# Reviewing nanobody mutations against limonene-1,2-epoxide hydrolase

The target is limonene-1,2-epoxide hydrolase, an epoxide-opening enzyme from Actinomycetota. Its binding site combines helical surface with neighboring loops and a little strand.

Target sequence: MASASDNEQLVRDMLSAWERRDSRFILEHLTEDAVYHAVPLRPVIGKAALTPWVTSFEDVAPGRLEVRNQVAGGDVVMNERTDHITIEGTEVSLAICAVFEIEEGRIRAWREYFDLAGLRASLP

Starting nanobody: QVQLQESGGGLVQAGGSLRLSCAASGNSISSYAFGWYRQAPGKEREFVAAITIRGRTFYADSVKGRFTISRDNAKNTVYLQMNSLKPEDTAVYYCASAFGLYWGQGTQVTVSS

Predicted structure:
Amino acid sequence: MASASDNEQLVRDMLSAWERRDSRFILEHLTEDAVYHAVPLRPVIGKAALTPWVTSFEDVAPGRLEVRNQVAGGDVVMNERTDHITIEGTEVSLAICAVFEIEEGRIRAWREYFDLAGLRASLP
Amino acid sequence: QVQLQESGGGLVQAGGSLRLSCAASGNSISSYAFGWYRQAPGKEREFVAAITIRGRTFYADSVKGRFTISRDNAKNTVYLQMNSLKPEDTAVYYCASAFGLYWGQGTQVTVSS
Repeated sequence: MASASDNEQLVRDMLSAWERRDSRFILEHLTEDAVYHAVPLRPVIGKAALTPWVTSFEDVAPGRLEVRNQVAGGDVVMNERTDHITIEGTEVSLAICAVFEIEEGRIRAWREYFDLAGLRASLP
Repeated sequence: QVQLQESGGGLVQAGGSLRLSCAASGNSISSYAFGWYRQAPGKEREFVAAITIRGRTFYADSVKGRFTISRDNAKNTVYLQMNSLKPEDTAVYYCASAFGLYWGQGTQVTVSS
């Protein structure tokens, strides 16, 4: 059974995989029914629906996901970070608070809270 | 900002073909990956096909070999060629870009037996 420490490490490994564009690692650590929810936007439900999004990230310039704080309790991990990423050809720094719900070593839910209006204002 | 508009849906007999278009406006599509999704009544929206910035394609198992996604950056348009259509392909088809940041309004595809 995964511990809170194991769950915390899984989230760090997932962020590292995003930074290095390791789509295989990311997909292997999602449950089949995983939900990704950029909360101001429509959720993406299920690994099949997530696969092309995750995979397409391989074509985007590498980002840096700067974790400021991370805490774990039970099957939940939360972090506060600044993501330095490229969206629509524009480099942005996006402040995010995220919640991860973990089921037997795989992420079942990944919610991200951020300022959508601010993000849209920084895009061309 | 990108706005997406699907077209090309309609009624077609089983075994037939349709070509869906997703016209983008507001910005060039050359910097985006795109996907087609579909939703039948009472079901979750499901992945159909995707094409990356560099043109790599992905397909759901249920459509592989029958559907082809393509892009024409000069026309700012993404296409879904749907061949050998089956009644279970009946759904509203949606175009999406930029990790779900933008979605079209959808176009209805109805495949009769």

Numbering runs sequentially along each chain, not by an antibody scheme, and residues belong to the nanobody unless marked as the target's. All structures and binding effects here are computed, and however plausible, none has been measured.

## 1. Positions 56, 58 and 101

This mutant has serine in place of Arg56, valine in place of Phe58 and phenylalanine in place of Leu101. Originally, Arg56 forms a salt bridge with target Glu58, Phe58 rests on target Thr55, and Leu101 meets target Leu41. Relative to the starting design, predicted binding deteriorates.

Ser56 makes no lasting contact, and Val58 shifts to target Pro52. Phe101 reaches target Leu119 and Leu123, with a backbone hydrogen bond to target Arg120. These gains apparently fail to repay the lost contacts, and the start remains the running best.

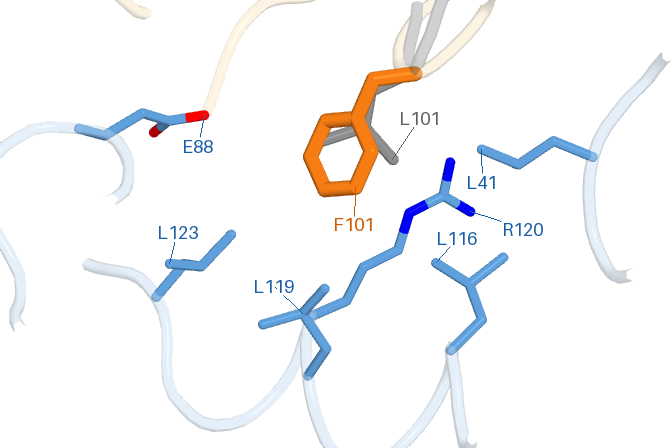
Phenylalanine in place of Leu101 near target Leu41, Leu119, Arg120 and Leu123, with the old side chain gray, the new one orange and target residues blue. Throughout, dashed lines are the polar contacts of just the one model drawn; the description keeps to bonds found in a majority of the models.

## 2. Positions 53, 101 and 102

Threonine goes in place of Ile53, serine in place of Leu101 and phenylalanine in place of Tyr102. The old residues touch target Asp59, Leu41 and Glu88 respectively, the tyrosine also hydrogen-bonding. My read of the prediction: probably a large loss in affinity.

The mutant cannot be placed reliably, so its contacts are unknown. Removing hydrophobic bulk and the tyrosine hydroxyl together may be too much. All three mutations are dropped.

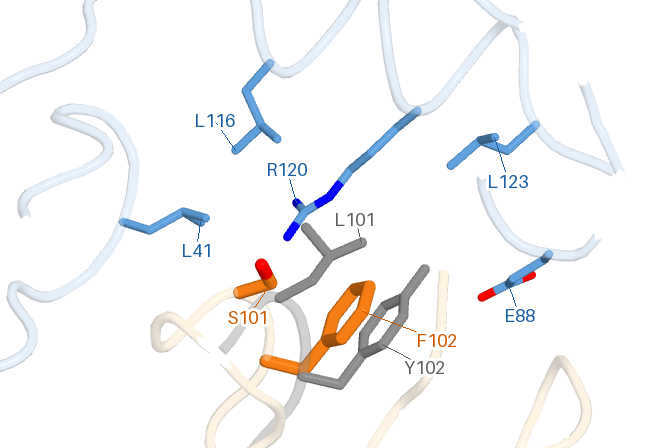
Serine in place of Leu101 and phenylalanine in place of Tyr102, with target Leu41, Glu88 and Arg120.

## 3. Positions 32 and 54

Here isoleucine stands in place of Tyr32, which lies against and hydrogen-bonds to target Glu88, and lysine in place of Arg54, which leans on target Asp59. By the model's reckoning, this is a stronger binder than the running best.

Ile32 keeps the packing without the hydrogen bond, while Lys54 keeps its contact and adds a backbone hydrogen bond to target Asp59. Gln1, Ser31 and Ala33 also gain packing, suggesting that the smaller side chains let the loops seat more closely. Both mutations carry forward.

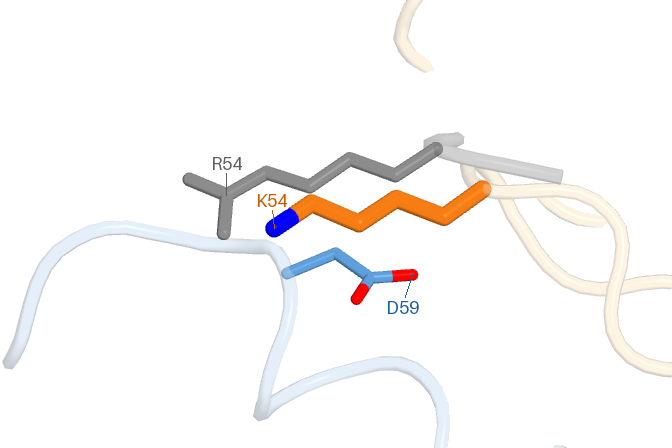
Lysine in place of Arg54 beside target Asp59.

## 4. Positions 53 and 101

This mutant puts threonine in place of Ile53, which contacts target Asp59, and isoleucine in place of Leu101, whose backbone now hydrogen-bonds to target Arg120. In summary, the prediction is a major setback.

Thr53 loses steady contact, Ile101 only grazes its surroundings, and Ser31 leaves target Glu88. Threonine may be too short, and isoleucine's branch near the backbone may fit poorly, but their effects cannot be separated. Neither is kept.

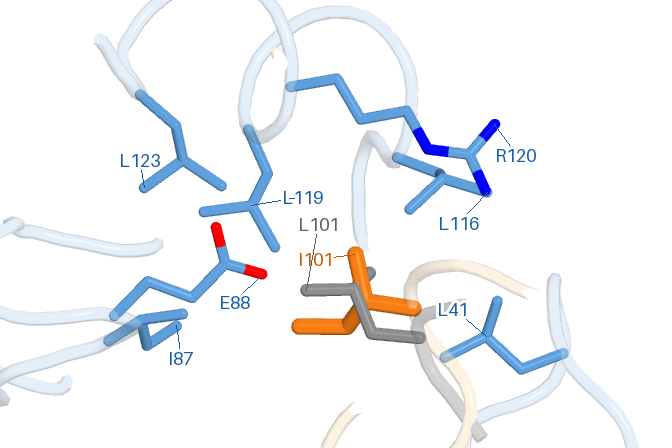
Isoleucine in place of Leu101 among target Leu41, Ile87, Glu88 and Arg120.

## 5. Positions 52 and 54

In CDR2, phenylalanine goes in place of Thr52, which sits on target Ser56, and aspartate in place of Lys54, which engages target Asp59. With this pair included, the binder is expected to fall far short of the running best.

No trustworthy pose emerges. Plausibly the ring crowds the target helix while the new carboxylate repels target Asp59. The running best stands.

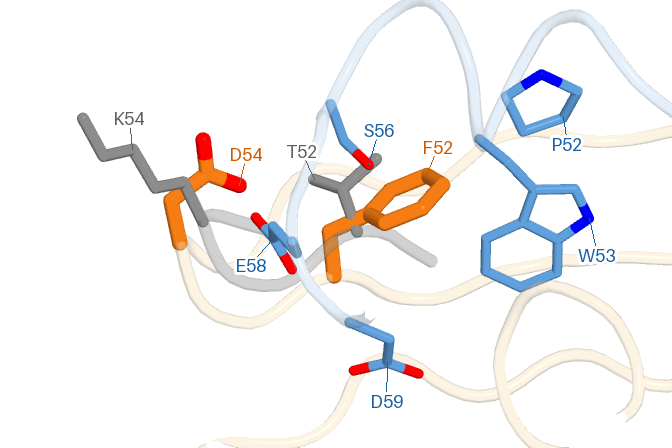
Phenylalanine in place of Thr52 and aspartate in place of Lys54, with target Ser56, Glu58 and Asp59.

## 6. Positions 32, 34 and 56

The mutations are methionine in place of Ile32 and tyrosine in place of both Phe34 and Arg56. Ile32 presses on target Glu88, Phe34 brushes target Trp53, and Arg56 now only skims target Thr55 and Glu58. Against the target, this mutant is predicted to perform worse than the running best.

Met32 and Tyr34 behave much like their predecessors, Tyr56 finds no stable partner, and Asn27 and Phe99 gain contacts. The contacts do not explain the decline, and the mutant is set aside.

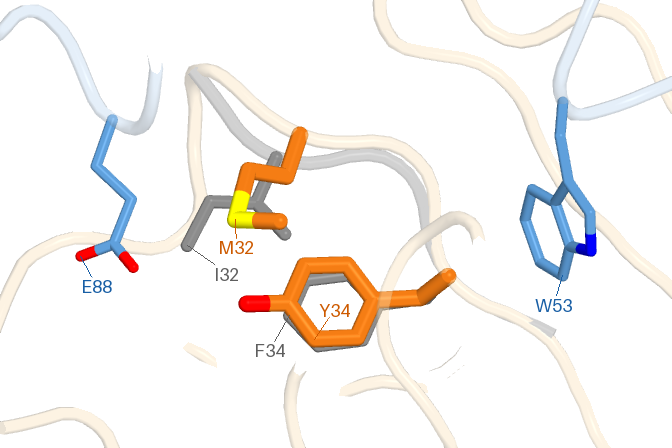
Methionine in place of Ile32 and tyrosine in place of Phe34, with target Trp53 and Glu88.

## 7. Positions 32 and 52

This mutant carries lysine in place of Ile32, a neighbor of target Glu88, and methionine in place of Thr52, a neighbor of target Ser56. Relative to the running best, computed binding weakens.

Lys32 touches target Glu88 without forming a salt bridge, and Met52 extends its packing to target Pro52. Gln1, Ser31 and Ala33 lose the packing gained in mutant 3, so the longer side chains may disturb the seating. Both are dropped.

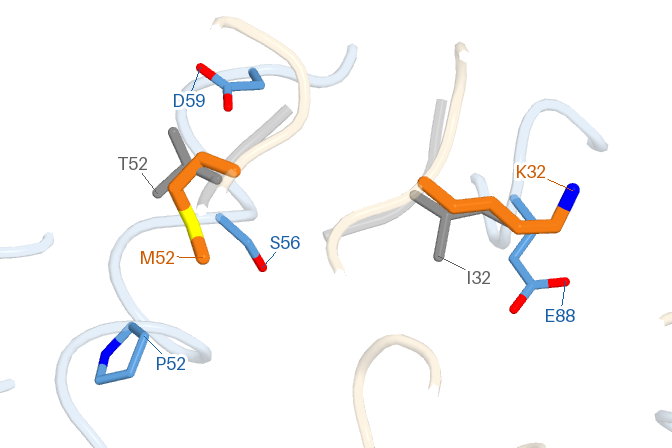
Methionine in place of Thr52 and lysine in place of Ile32, with target Pro52, Ser56 and Glu88.

## 8. Position 97

The sole mutation is arginine in place of Ser97, a CDR3 residue in faint contact with target Glu88. I read the model as showing a probable loss in affinity.

Arg97 does form a salt bridge with that glutamate, and Ala98 and Leu101 gain packing. However, Ser31 loses its contact there, and Gln1 loses packing on target Arg120 and a backbone hydrogen bond to target Pro124. Accommodating arginine seems to cost more than the charge pair returns, so Ser97 stays.

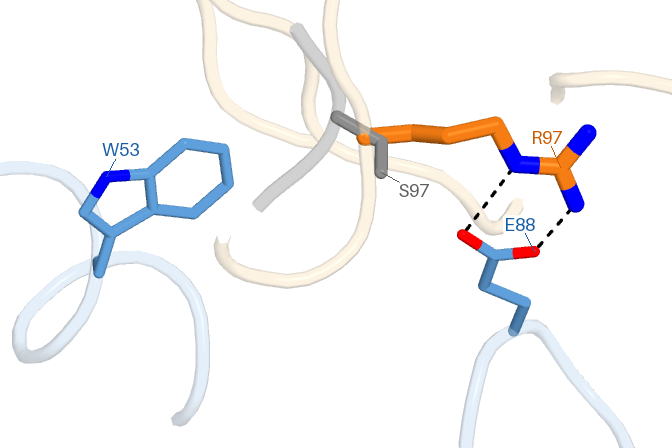
Arginine in place of Ser97, with target Trp53 and Glu88.

## 9. Position 98

Leucine goes in place of Ala98, which rests against target Trp53. By the model's reckoning, this mutant binds more strongly than the running best.

Leu98 covers target Pro52 and Trp53 and makes a backbone hydrogen bond to the tryptophan. Phe99 and Leu101 gain hydrophobic contacts, although Ala33 and Tyr37 lose their interactions with target Trp53. Leucine probably fills nonpolar space that alanine leaves open, and it joins the running best.

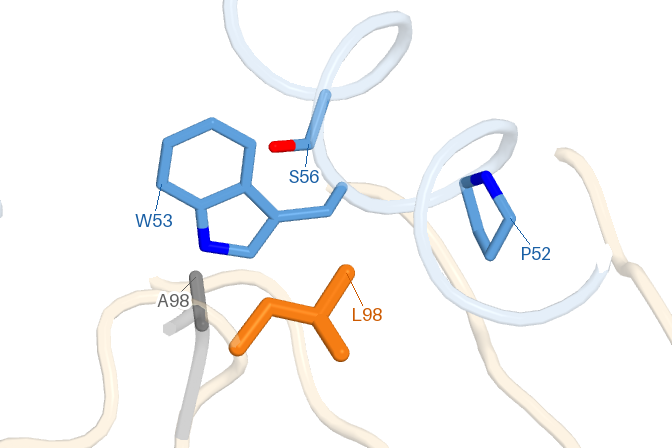
Leucine in place of Ala98, with target Pro52, Trp53 and Ser56.

## 10. Positions 31 and 56

Here leucine stands in place of Ser31, which just reaches target Glu88 and Gly89, and lysine in place of Arg56, currently salt-bridged to target Glu58. The predicted result, in short, is an improvement.

Leu31 settles against target Glu88, while Lys56 gives up the bridge and merely brushes target Thr55. Better coverage of the glutamate's loop is a plausible cause, though neither mutation is tested alone. Both carry forward.

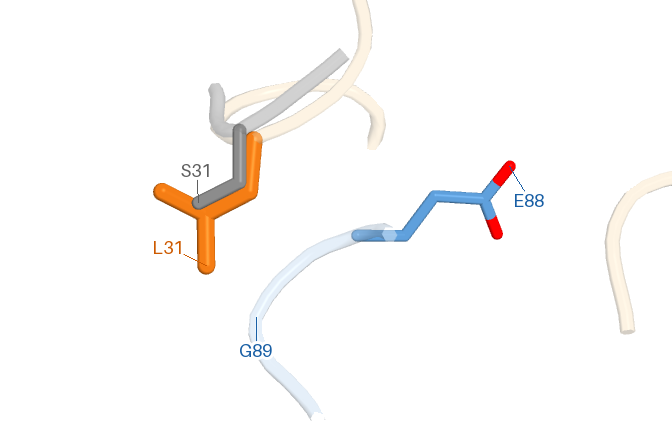
Leucine in place of Ser31 beside target Glu88 and Gly89.

## 11. Positions 97 and 102

This mutant has arginine in place of Ser97, now without a steady partner, and leucine in place of Tyr102, which packs against and hydrogen-bonds to target Glu88. As long as both are included, the binder is expected to underperform the running best by a wide margin.

Arg97 again bridges to target Glu88, but Leu102 disengages, and Gln1, Ile53 and Leu98 lose interactions. The drop exceeds that of mutant 8, hinting that losing the tyrosine adds to the cost, though the backgrounds differ. Neither is kept.

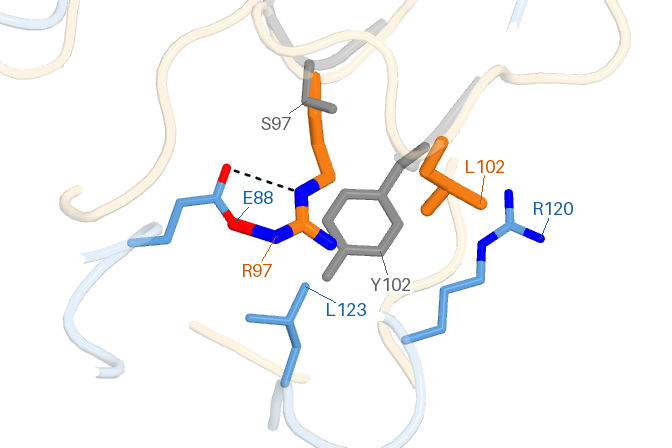
Leucine in place of Tyr102 and arginine in place of Ser97, with target Glu88, Arg120 and Leu123.

## 12. Position 54

Arginine returns in place of Lys54, which touches target Asp59 and hydrogen-bonds to it through the backbone. Against the target, this mutant performs far worse than the running best in the model.

Arg54 gains a salt bridge with target Asp59 but loses the backbone bond. Leu98 also loses its backbone bond, and Phe99 moves from target Ile87 to target Trp53. Since the charge is unchanged, the likely problem is how the bulkier guanidinium seats the loop. Lys54 stays.

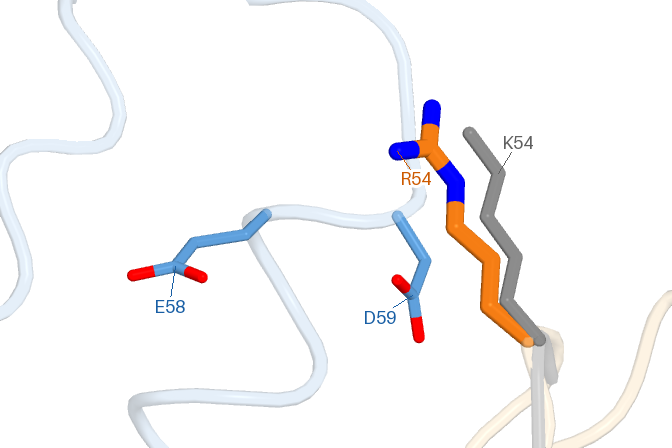
Arginine in place of Lys54, with target Glu58 and Asp59.

## 13. Positions 58, 99 and 102

The mutations are isoleucine in place of Phe58, leucine in place of Phe99 and histidine in place of Tyr102. Phe58 spans target Thr51, Pro52 and Thr55, Phe99 meets target Phe57 and Ile87, and Tyr102 holds target Glu88. Relative to the running best, predicted binding declines.

Leu99 and His102 preserve their partners, but Ile58 no longer reaches target Thr51. Leu31 slides from target Glu88 to Gly89, and Gln1 loses its bond to target Pro124. These losses may outweigh a new salt bridge from Lys56 to target Glu58. The mutant is dropped.

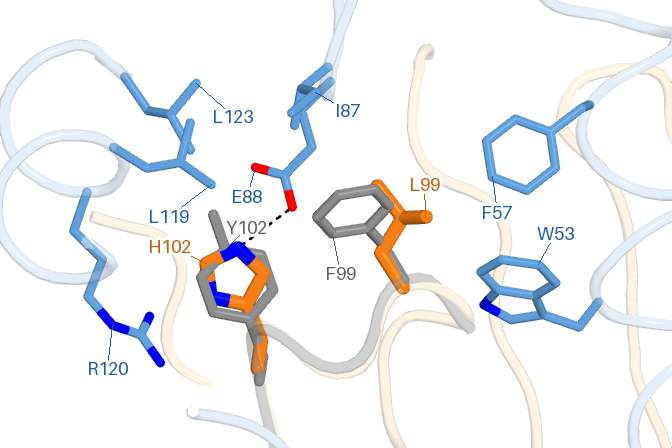
Leucine in place of Phe99 and histidine in place of Tyr102, with target Phe57, Ile87 and Glu88.

## 14. Positions 28, 99 and 100

Threonine goes in place of Ser28, asparagine in place of Phe99 and serine in place of Gly100. Ser28 has no regular contact, Phe99 lies on target Phe57 and Ile87, and Gly100 grazes target Leu41. My read of the prediction: probably a gain in affinity.

Thr28 stays clear of the target, Asn99 touches it only lightly, and Leu98 loses its backbone bond. Ser100, however, packs against target Leu41 and hydrogen-bonds to the backbone of target Arg42, while Phe47 gains target Ala48. The serine is a plausible contributor, but is not isolated. All three carry forward.

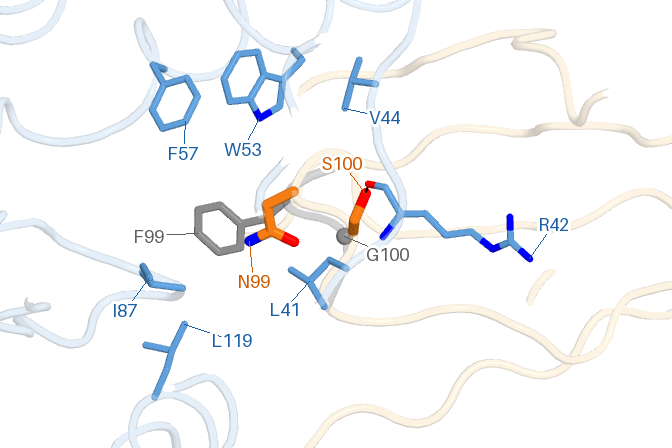
Asparagine in place of Phe99 and serine in place of Gly100, with target Leu41, Arg42, Phe57 and Ile87.

## 15. Position 102

This mutant has aspartate in place of Tyr102, the packing and hydrogen-bonding partner of target Glu88. By the model's reckoning, it is a much weaker binder than the running best.

Asp102 forms a salt bridge with target Arg120 but puts negative charge beside target Glu88. Gln1, Leu31 and Phe47 lose contacts, while Leu98 and Ser100 gain hydrogen bonds. Repulsion and the missing ring probably dominate, so Tyr102 stays.

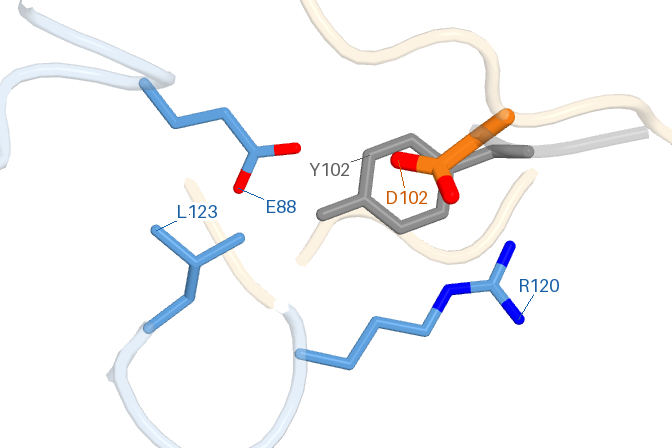
Aspartate in place of Tyr102, with target Glu88, Arg120 and Leu123.

## 16. Positions 98, 100 and 101

Here tyrosine stands in place of Leu98, glycine in place of Ser100 and isoleucine in place of Leu101. Leu98 covers target Pro52 and Trp53. Ser100 and Leu101 share target Leu41 and hydrogen-bond to target Arg42 and Arg120 respectively. In summary, a large setback is predicted.

Tyr98 retains the packing and adds hydrogen bonds to target Ala49 and Trp53. Gly100 loses the serine's bond, Ile101 keeps only its backbone bond, and neither packs firmly on target Leu41. Uncovering that leucine may explain the loss. None is kept.

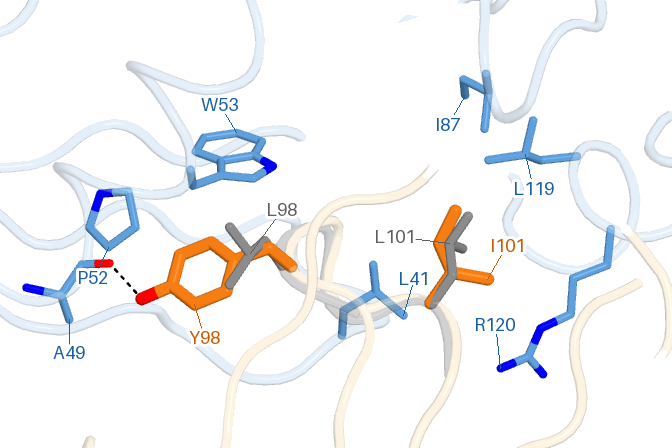
Tyrosine in place of Leu98 and isoleucine in place of Leu101, with target Leu41, Ala49, Pro52, Trp53 and Arg120.

## The resulting design

The overall best is mutant 14, which differs from the start by Thr28, Leu31, Ile32, Lys54, Lys56, Leu98, Asn99 and Ser100. It is predicted to bind far better than the start, with a confidently modelled interface.

Final nanobody: QVQLQESGGGLVQAGGSLRLSCAASGNTISLIAFGWYRQAPGKEREFVAAITIKGKTFYADSVKGRFTISRDNAKNTVYLQMNSLKPEDTAVYYCASLNSLYWGQGTQVTVSS

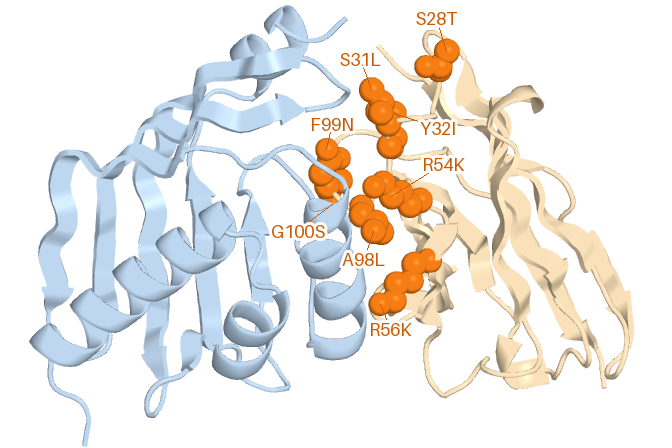
The whole final complex, with the target pale blue, the binder pale orange and the side chains that differ from the start as orange spheres.

## What this target wants

The predictions favor nonpolar coverage of the target helix around Pro52 and Trp53, with leucine at binder position 98 supported by Phe47, Ala50 and Phe58. Near target Ser56 and Asp59, they favor a compact Thr52, a hydrophobic Ile53, and lysine over arginine at 54.

Around target Glu88, the favored arrangement is aliphatic packing from Leu31 and Ile32 plus the ring and hydrogen bond of Tyr102. Target Leu41 is covered by a small, polar Ser100 and by Leu101, while Gln1 bonds to the backbone of target Arg120 and Pro124. Position 99 need not be aromatic. Support from single mutations is strongest at 54, 98 and 102, with most other preferences resting on combinations.

The predictions argue against bulk at 52, isoleucine at 101, and acids facing target Asp59 or Glu88. They also caution against chasing salt bridges: Arg54, Arg97 and Asp102 each form one, yet each lowers predicted binding as other contacts give way.